Interviewer: The target is a DUF4174 domain-containing protein from Gammaproteobacteria, and the binder is an 88-residue minibinder.

Target sequence: MKWLNDAIGRPAVLAVTFLWFGSVFAGEQGMRSLSDFQWRNRLILVEGASEPDQRVETLRRYAAGIDDRDIVWFVAGDQGIHSNLEEPDRDLQRDVRKTLNAQPGNISVVLIGKDGGVKQRSRGLDVAGIFALIDTMPMRKREMR

Starting design: MFSEELVKKVREVAVEAARKILEEVEEEEMGSEIVKSWARELAGAELQDRGIEKPKNVSKEVWNKWLNKKLDEVYEEVMKEVLKEKEK

Predicted structure:
């Protein structure tokens, strides 16, 4: 087992070019499930705690890098779901919670790639680390061409 | 449900992507879900670059399910071929 075994999810080989879409709106036909974002956005799902949740503010501070990587994020707190989407659909909010509830109990952060696959599960939110991981992915490298 | 032309284009892209990924990984890692997902992402990016889009008469849900299944199936086929090529 070489570099791949040491770094599952980290291909040393892929150089891919990239492009950016603008902000996602909960529009006329609305995004009703996480699968509606497939091939458009990456997703960060965070299981929140009591409000105020410092992770909401952390994600807001990284807004430029988040927008550049087509990330939609959700923090599912005890009083509601926070997101960089304006007014997420009720069905979408339910799907976010269902997805988080399906995780092992020690996982509170899930990164989902544009292909709809989970790329990382973690106990804490490390936005800079998430950016670094995304920047190694083939679709991201094609976006940056 | 999907035209022969579309299926052929998707398969061609999927084969190319799978071979690119498999050239860069060790045999022991080829079956991992992460490596398969890299092939899926590369194929998806190439489909976008070539303008190969969801047919208008198909919902996003049906398309995404079909596409991911097709990409994963092609990956498995190519992986088996690559493994056979490496046997001596």
């Amino acid at each position: 087992m070489k570099w791949l075994n040491d770094a599952i999810g980290r291909p040393a080989v892929l150089a891919v070019t990239f492009l950016w879409f603008g902000s996602v709106f909960a529009g006329e036909q609305g995004m009703r499930s996480l699968s509606d974002f497939q091939w458009r956005n990456r997703l960060i799902l965070v299981e929140g705690a009591s409000e105020p949740d410092q992770r909401v503010e952390t994600l807001r501070r990284y807004a430029a890098g988040i927008d550049d990587r087509d990330i939609v994020w959700f923090v599912a707190g005890d009083q509601g779901i926070h997101s960089n989407l304006e007014e997420p659909d009720r069905d979408l909010q339910r799907d976010v919670r269902k997805t988080l509830n399906a995780q092992p109990g020690n996982i509170s952060v899930v990164l989902i790639g544009k292909d709809g696959g989970v790329k990382q599960r973690s106990r804490g939110l490390d936005v800079a680390g998430i950016f670094a991981l995304i920047d190694t992915m083939p679709m991201r490298k094609r976006e940056m061409r | 449900m999907f035209s022969e032309e579309l299926v052929k284009k998707v398969r061609e892209v999927a084969v190319e992507a799978a071979r690119k990924i498999l050239e860069e990984v060790e045999e022991e890692e080829m079956g991992s879900e992460i490596v398969k997902s890299w092939a899926r992402e590369l194929a998806g990016a190439e489909l976008q670059d070539r303008g190969i889009e969801k047919p208008k008469n198909v919902s996003k849900e049906v398309w995404n399910k079909w596409l991911n299944k097709k990409l994963d199936e092609v990956y498995e086929e190519v992986m088996k071929e690559v493994l056979k090529e490496k046997e001596k």

How does the design sit?

Designer: Its second helix lays S37, W38, R40, E41, L42, A45, E46 and D49 against the target's D115, K119 and the stretch from M137 to R142. The binder's Q48, together with N64, L67, N68 and L71 on the third helix, meets the target loop around W39. All structures and changes in binding here are computed predictions, with no measurement to confirm them.

Interviewer: What does L42H do in the first round?

Designer: The binder's L42 rests against the target's P138. With histidine, predicted affinity falls. H42 only grazes the proline, the binder shifts, and its Q48 and L71 lose their contacts with the target's W39. A polar ring is probably a poorer partner than leucine for the nonpolar face of proline.

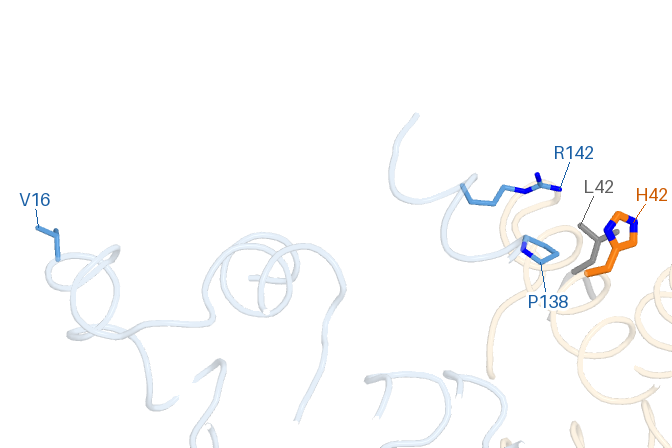
L42H is shown near the target's V16, P138 and R142, with the old side chain gray, the new one orange and target residues blue. These views use one predicted model apiece and draw its polar contacts as dashes; the discussion ignores those that don't recur across predictions.

Interviewer: And D49W?

Designer: The binder's D49 forms a salt bridge with the target's R142. Predicted affinity is about unchanged, so aspartate stays. The tryptophan lies against the target's R142 and R145 in a shifted pose. Aromatic rings pair well with arginine, which may offset the lost charge pair.

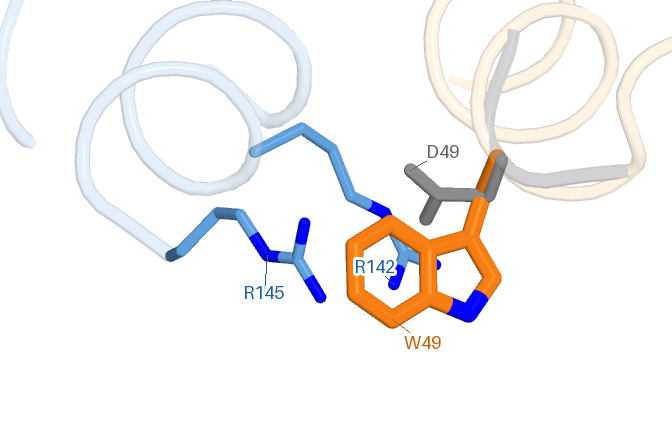
D49W is shown with the target's R142 and R145, the old binder laid onto the new pose.

Interviewer: What happens with A45R?

Designer: The binder's A45 nestles against the target's M139 and R142. Predicted affinity decreases. Arginine keeps the M139 contact but loses R142, and the binder's K20 now lies near that same positive residue. Extra bulk and like charge could both contribute.

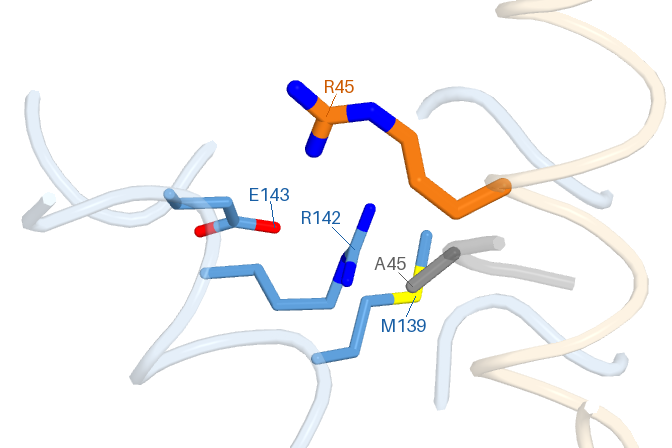
A45R is shown beside the target's M139, R142 and E143.

Interviewer: How about E41D?

Designer: The binder's E41 makes a salt bridge with the target's K119 and touches M137, M139 and the similarly charged D115. Here predicted affinity rises, and E41D enters the working design. Aspartate keeps the salt bridge, remains near D115, lies against K119, P138 and M139, and hydrogen bonds to the M139 backbone. As the pose shifts, the binder's S37 gains contacts with the target's D115, G117 and K119, while its Q48 and N64 give up some around the W39 loop. The shorter side chain seems to let the helix seat more snugly.

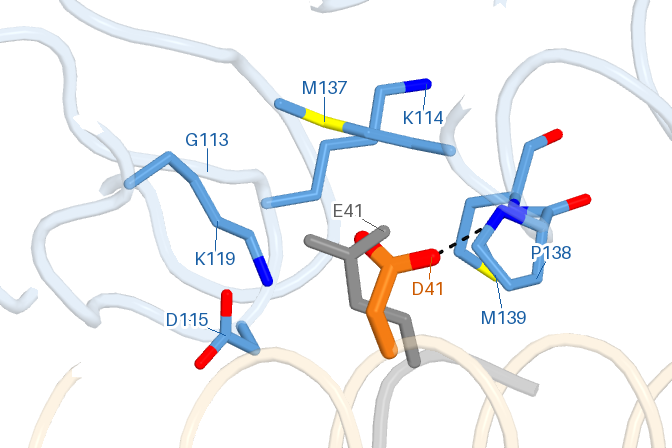
E41D is shown among the target's D115, K119, M137, P138 and M139.

Interviewer: What comes of S37R?

Designer: The binder's S37 now hydrogen bonds to the target's D115 and K119 and sits against G117. Predicted affinity falls sharply, and the complex cannot be modelled reliably. That leaves no new contacts to trust, but arginine is probably too large for the space, and it would bring positive charge toward K119.

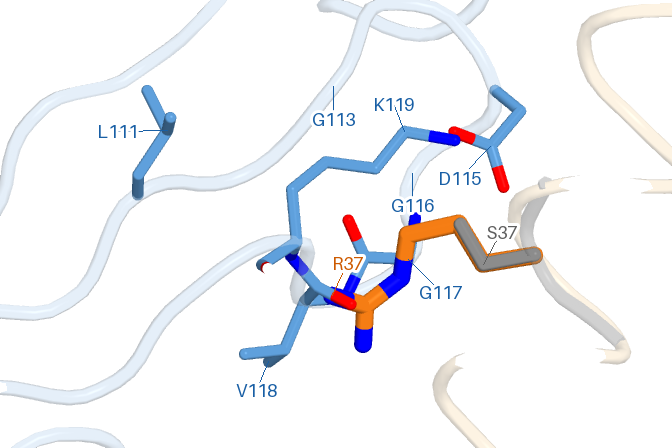
S37R is laid onto the earlier design's pose, near the target's D115, G117 and K119.

Interviewer: And N68R, on the third helix?

Designer: The binder's N68 hydrogen bonds to the target's W39 and the backbone of D115. The replacement brings a large decrease in predicted affinity, and the binder's placement becomes uncertain. A short amide can both donate and accept hydrogen bonds, and a long arginine probably cannot link those two loops in the same way.

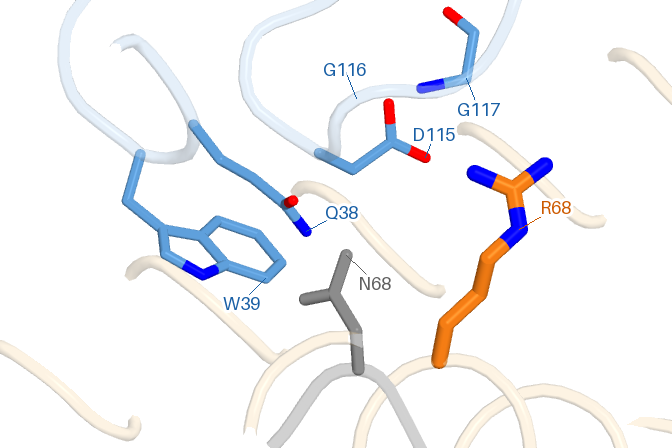
N68R is shown with the target's Q38, W39 and D115.

Interviewer: What about its neighbor, with L67G?

Designer: The binder's L67 leans on the target's W39. Predicted affinity falls steeply, with no dependable arrangement of the two proteins. Glycine removes the nonpolar side chain and also tends to destabilize helices, so either effect could be responsible.

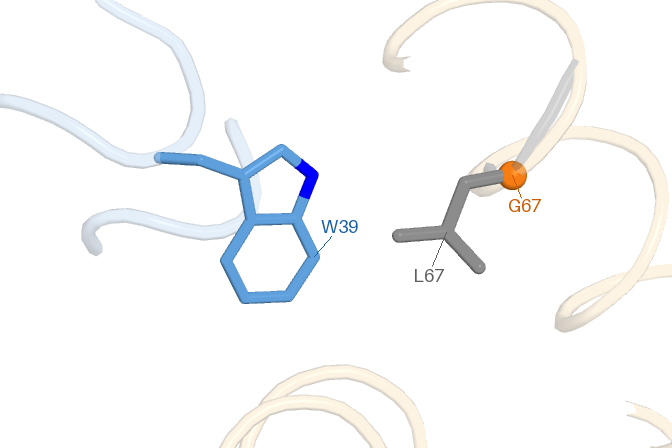
L67G is laid onto the earlier design's pose beside the target's W39.

Interviewer: How does A45I fare?

Designer: In the working design, the binder's A45 touches the target's P138, M139 and R142. Predicted affinity decreases greatly, and no convincing complex emerges. Isoleucine is nonpolar like alanine, but it branches close to the backbone, so I suspect there is too little room for it.

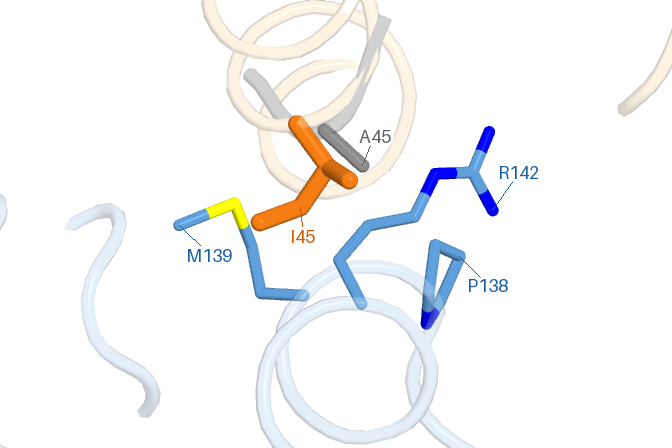
A45I is laid onto the earlier design's pose, facing the target's P138, M139 and R142.

Interviewer: What does Q48R do?

Designer: The binder's Q48 has been lying against the target's M139 since E41D. With arginine, predicted affinity falls. The new side chain leaves M139 and ends up near the target's positive K114. The pose moves too, and the binder's S37 loses its contacts with D115 and G117. Repulsion and the loss of a nonpolar contact are plausible causes.

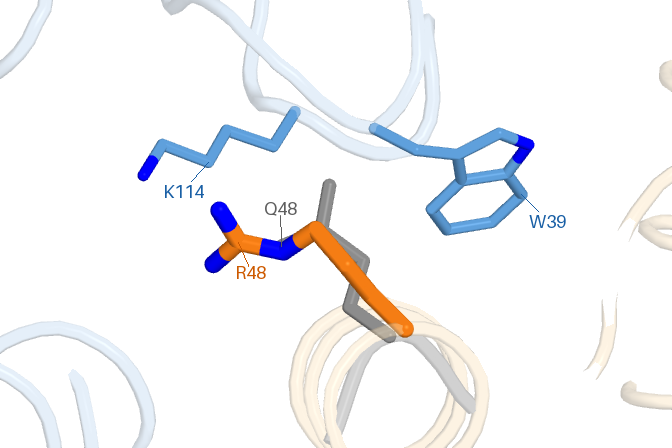
Q48R is shown with the target's W39 and K114, the old binder laid onto the new pose.

Interviewer: What happens with L67V?

Designer: This again replaces the binder leucine that meets the target's W39, and predicted affinity decreases by a wide margin. Valine scarcely reaches the ring, and the binder's S37 and W38 lose contacts around the target's D115 to K119, although others form elsewhere. Both valine and glycine are shorter than leucine and less suited to a helix, so reach or helix stability may be what matters.

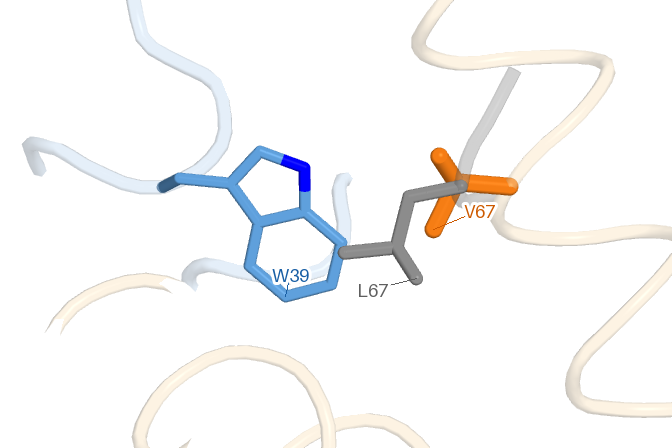
L67V is shown next to the target's W39.

Interviewer: And A45R, now that E41D is in place?

Designer: The alanine it replaces is tucked against the target's P138, M139 and R142. Predicted affinity falls a long way, and this time the binder has no reliable position. The decrease is larger than in the starting design, perhaps because the shifted helix leaves less space here.

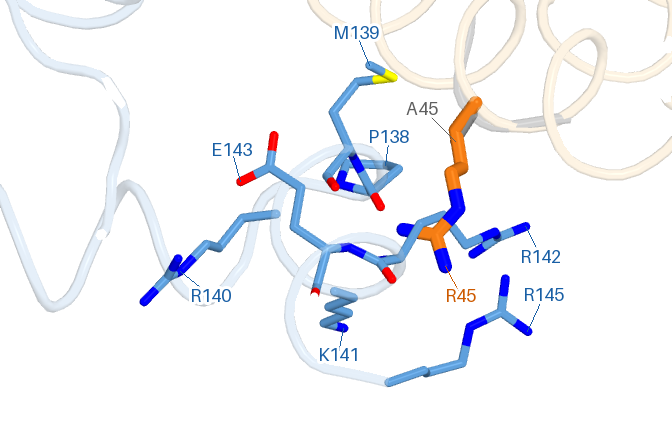
A45R is laid onto the earlier design's pose, near the target's P138, M139, R142 and R145.

Interviewer: What about S37Q?

Designer: It replaces the binder serine that links the target's D115 and K119 beside G117. There is a large fall in predicted affinity, and the docking is too uncertain to interpret. Glutamine is neutral and can hydrogen bond, yet it fares like arginine, which points to size as the shared problem.

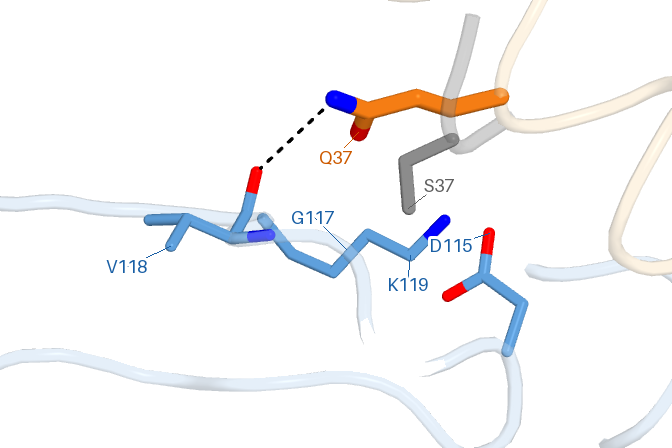
S37Q is shown with the target's D115, G117, V118 and K119.

Interviewer: How does the round with R40K go?

Designer: The binder's R40 lies along the target's D115 and forms a salt bridge with it. Predicted affinity decreases. Lysine still touches D115 but makes no salt bridge, and the binder's N68 loses its hydrogen bonds to the target's W39 and D115. Positive charge alone seems insufficient, and the longer reach and broad tip of arginine probably suit this aspartate better.

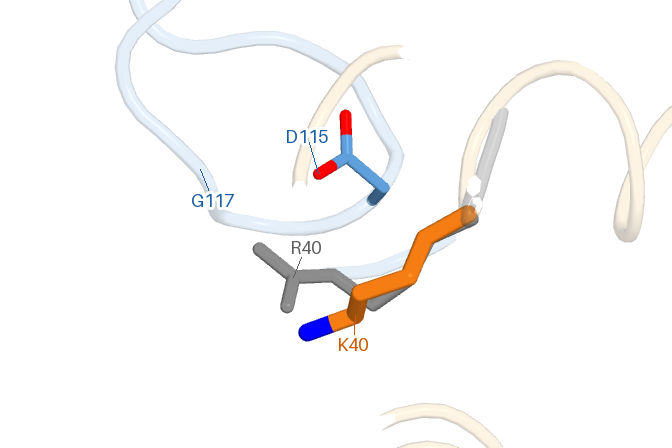
R40K is shown beside the target's D115 and G117.

Interviewer: What does A45Y give?

Designer: Tyrosine replaces the binder's methyl group facing the target's P138, M139 and R142. Predicted affinity falls heavily, with no trustworthy placement. An aromatic ring presumably meets the same shortage of space as the branched and charged side chains.

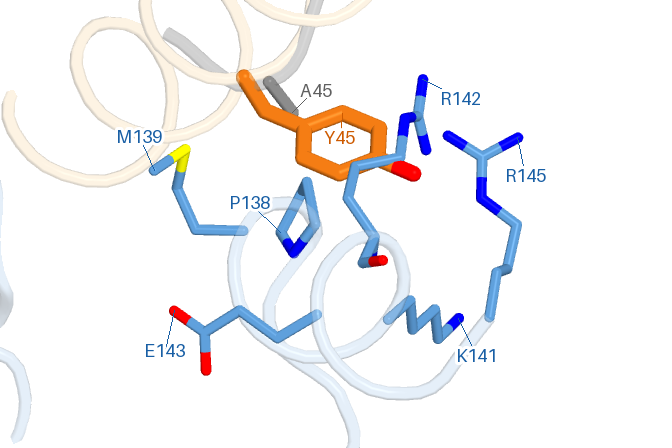
A45Y is laid onto the earlier design's pose, near the target's P138, M139 and R142.

Interviewer: And Q48M?

Designer: The binder's Q48 rests on the target's M139. Predicted affinity increases greatly, and Q48M joins E41D in the working design. Methionine touches the same residue, so the contacts alone don't explain the size of the gain. A flexible nonpolar chain is likely a better match for the target's methionine than a polar amide or a charged arginine.

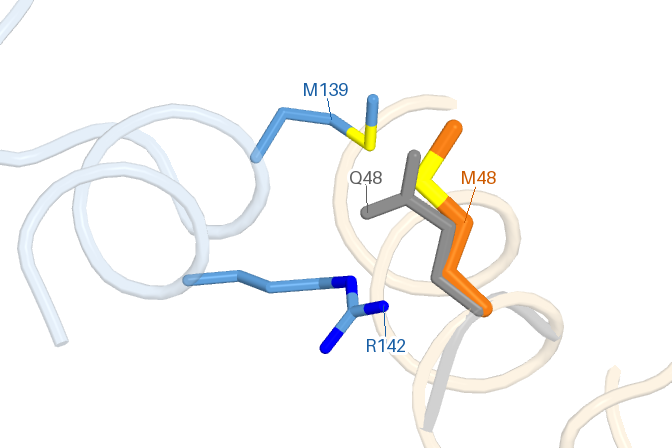
Q48M is shown with the target's M139 and R142.

Interviewer: What does A45I do alongside Q48M?

Designer: The binder's A45 now contacts the target's P138 and M139. Predicted affinity again decreases sharply, and the modelled complex is unreliable. The methionine one helical turn away apparently opens no room for a branched side chain, so alanine stays.

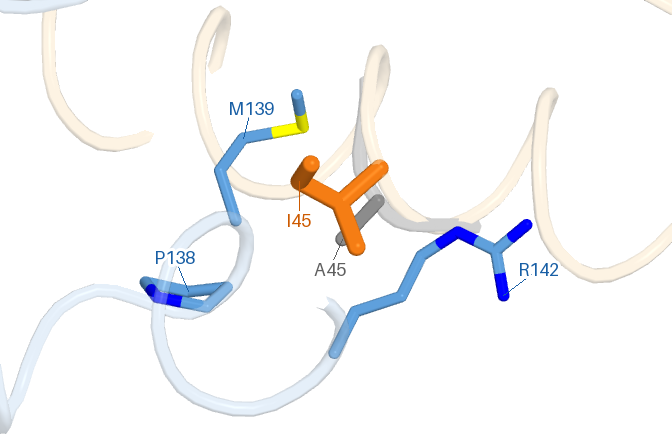
A45I is laid onto the earlier design's pose, with the target's P138, M139 and R142 drawn.

Interviewer: Which design comes out best overall?

Designer: It is E41D+Q48M, with a confidently modelled interface and a predicted affinity far above that of the start.

Final design: MFSEELVKKVREVAVEAARKILEEVEEEEMGSEIVKSWARDLAGAELMDRGIEKPKNVSKEVWNKWLNKKLDEVYEEVMKEVLKEKEK

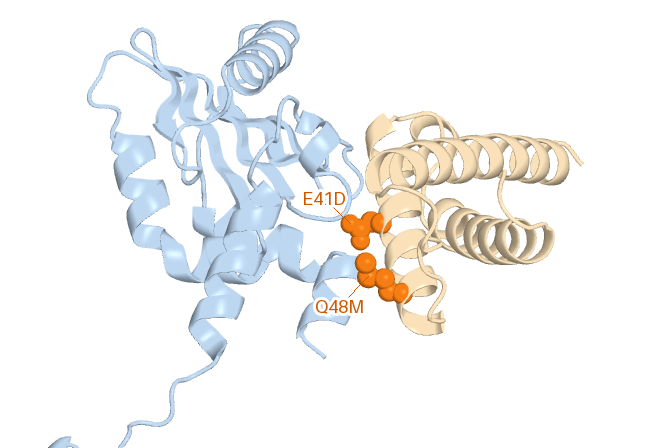
The whole final complex is shown with the target pale blue, the binder pale orange and the side chains of E41D+Q48M as orange spheres.

Interviewer: So what does this target want from a binder?

Designer: The predictions favor a helix fitted closely against two neighboring patches. At the polar patch, around the target's D115 and K119, they favor a small serine at binder position 37, arginine at 40 and a short aspartate at 41. At the nonpolar patch, around the target's P138 and M139, they favor leucine at 42, alanine at 45 and methionine at 48. The binder's W38 also lies across the target's K119, L133 and T136 to P138, though no round tests it.

On the third helix, asparagine at 68 is preferred for linking the target's W39 and D115. Leucine at 67 is preferred over smaller residues, even though its contact with W39 is not evident in the final model. Position 49, facing the target's R142 and R145, accepts either aspartate or tryptophan.

The replacements to avoid, by these predictions, are larger side chains at binder positions 37 and 45, histidine at 42, lysine at 40, glycine or valine at 67, and arginine at 48 or 68.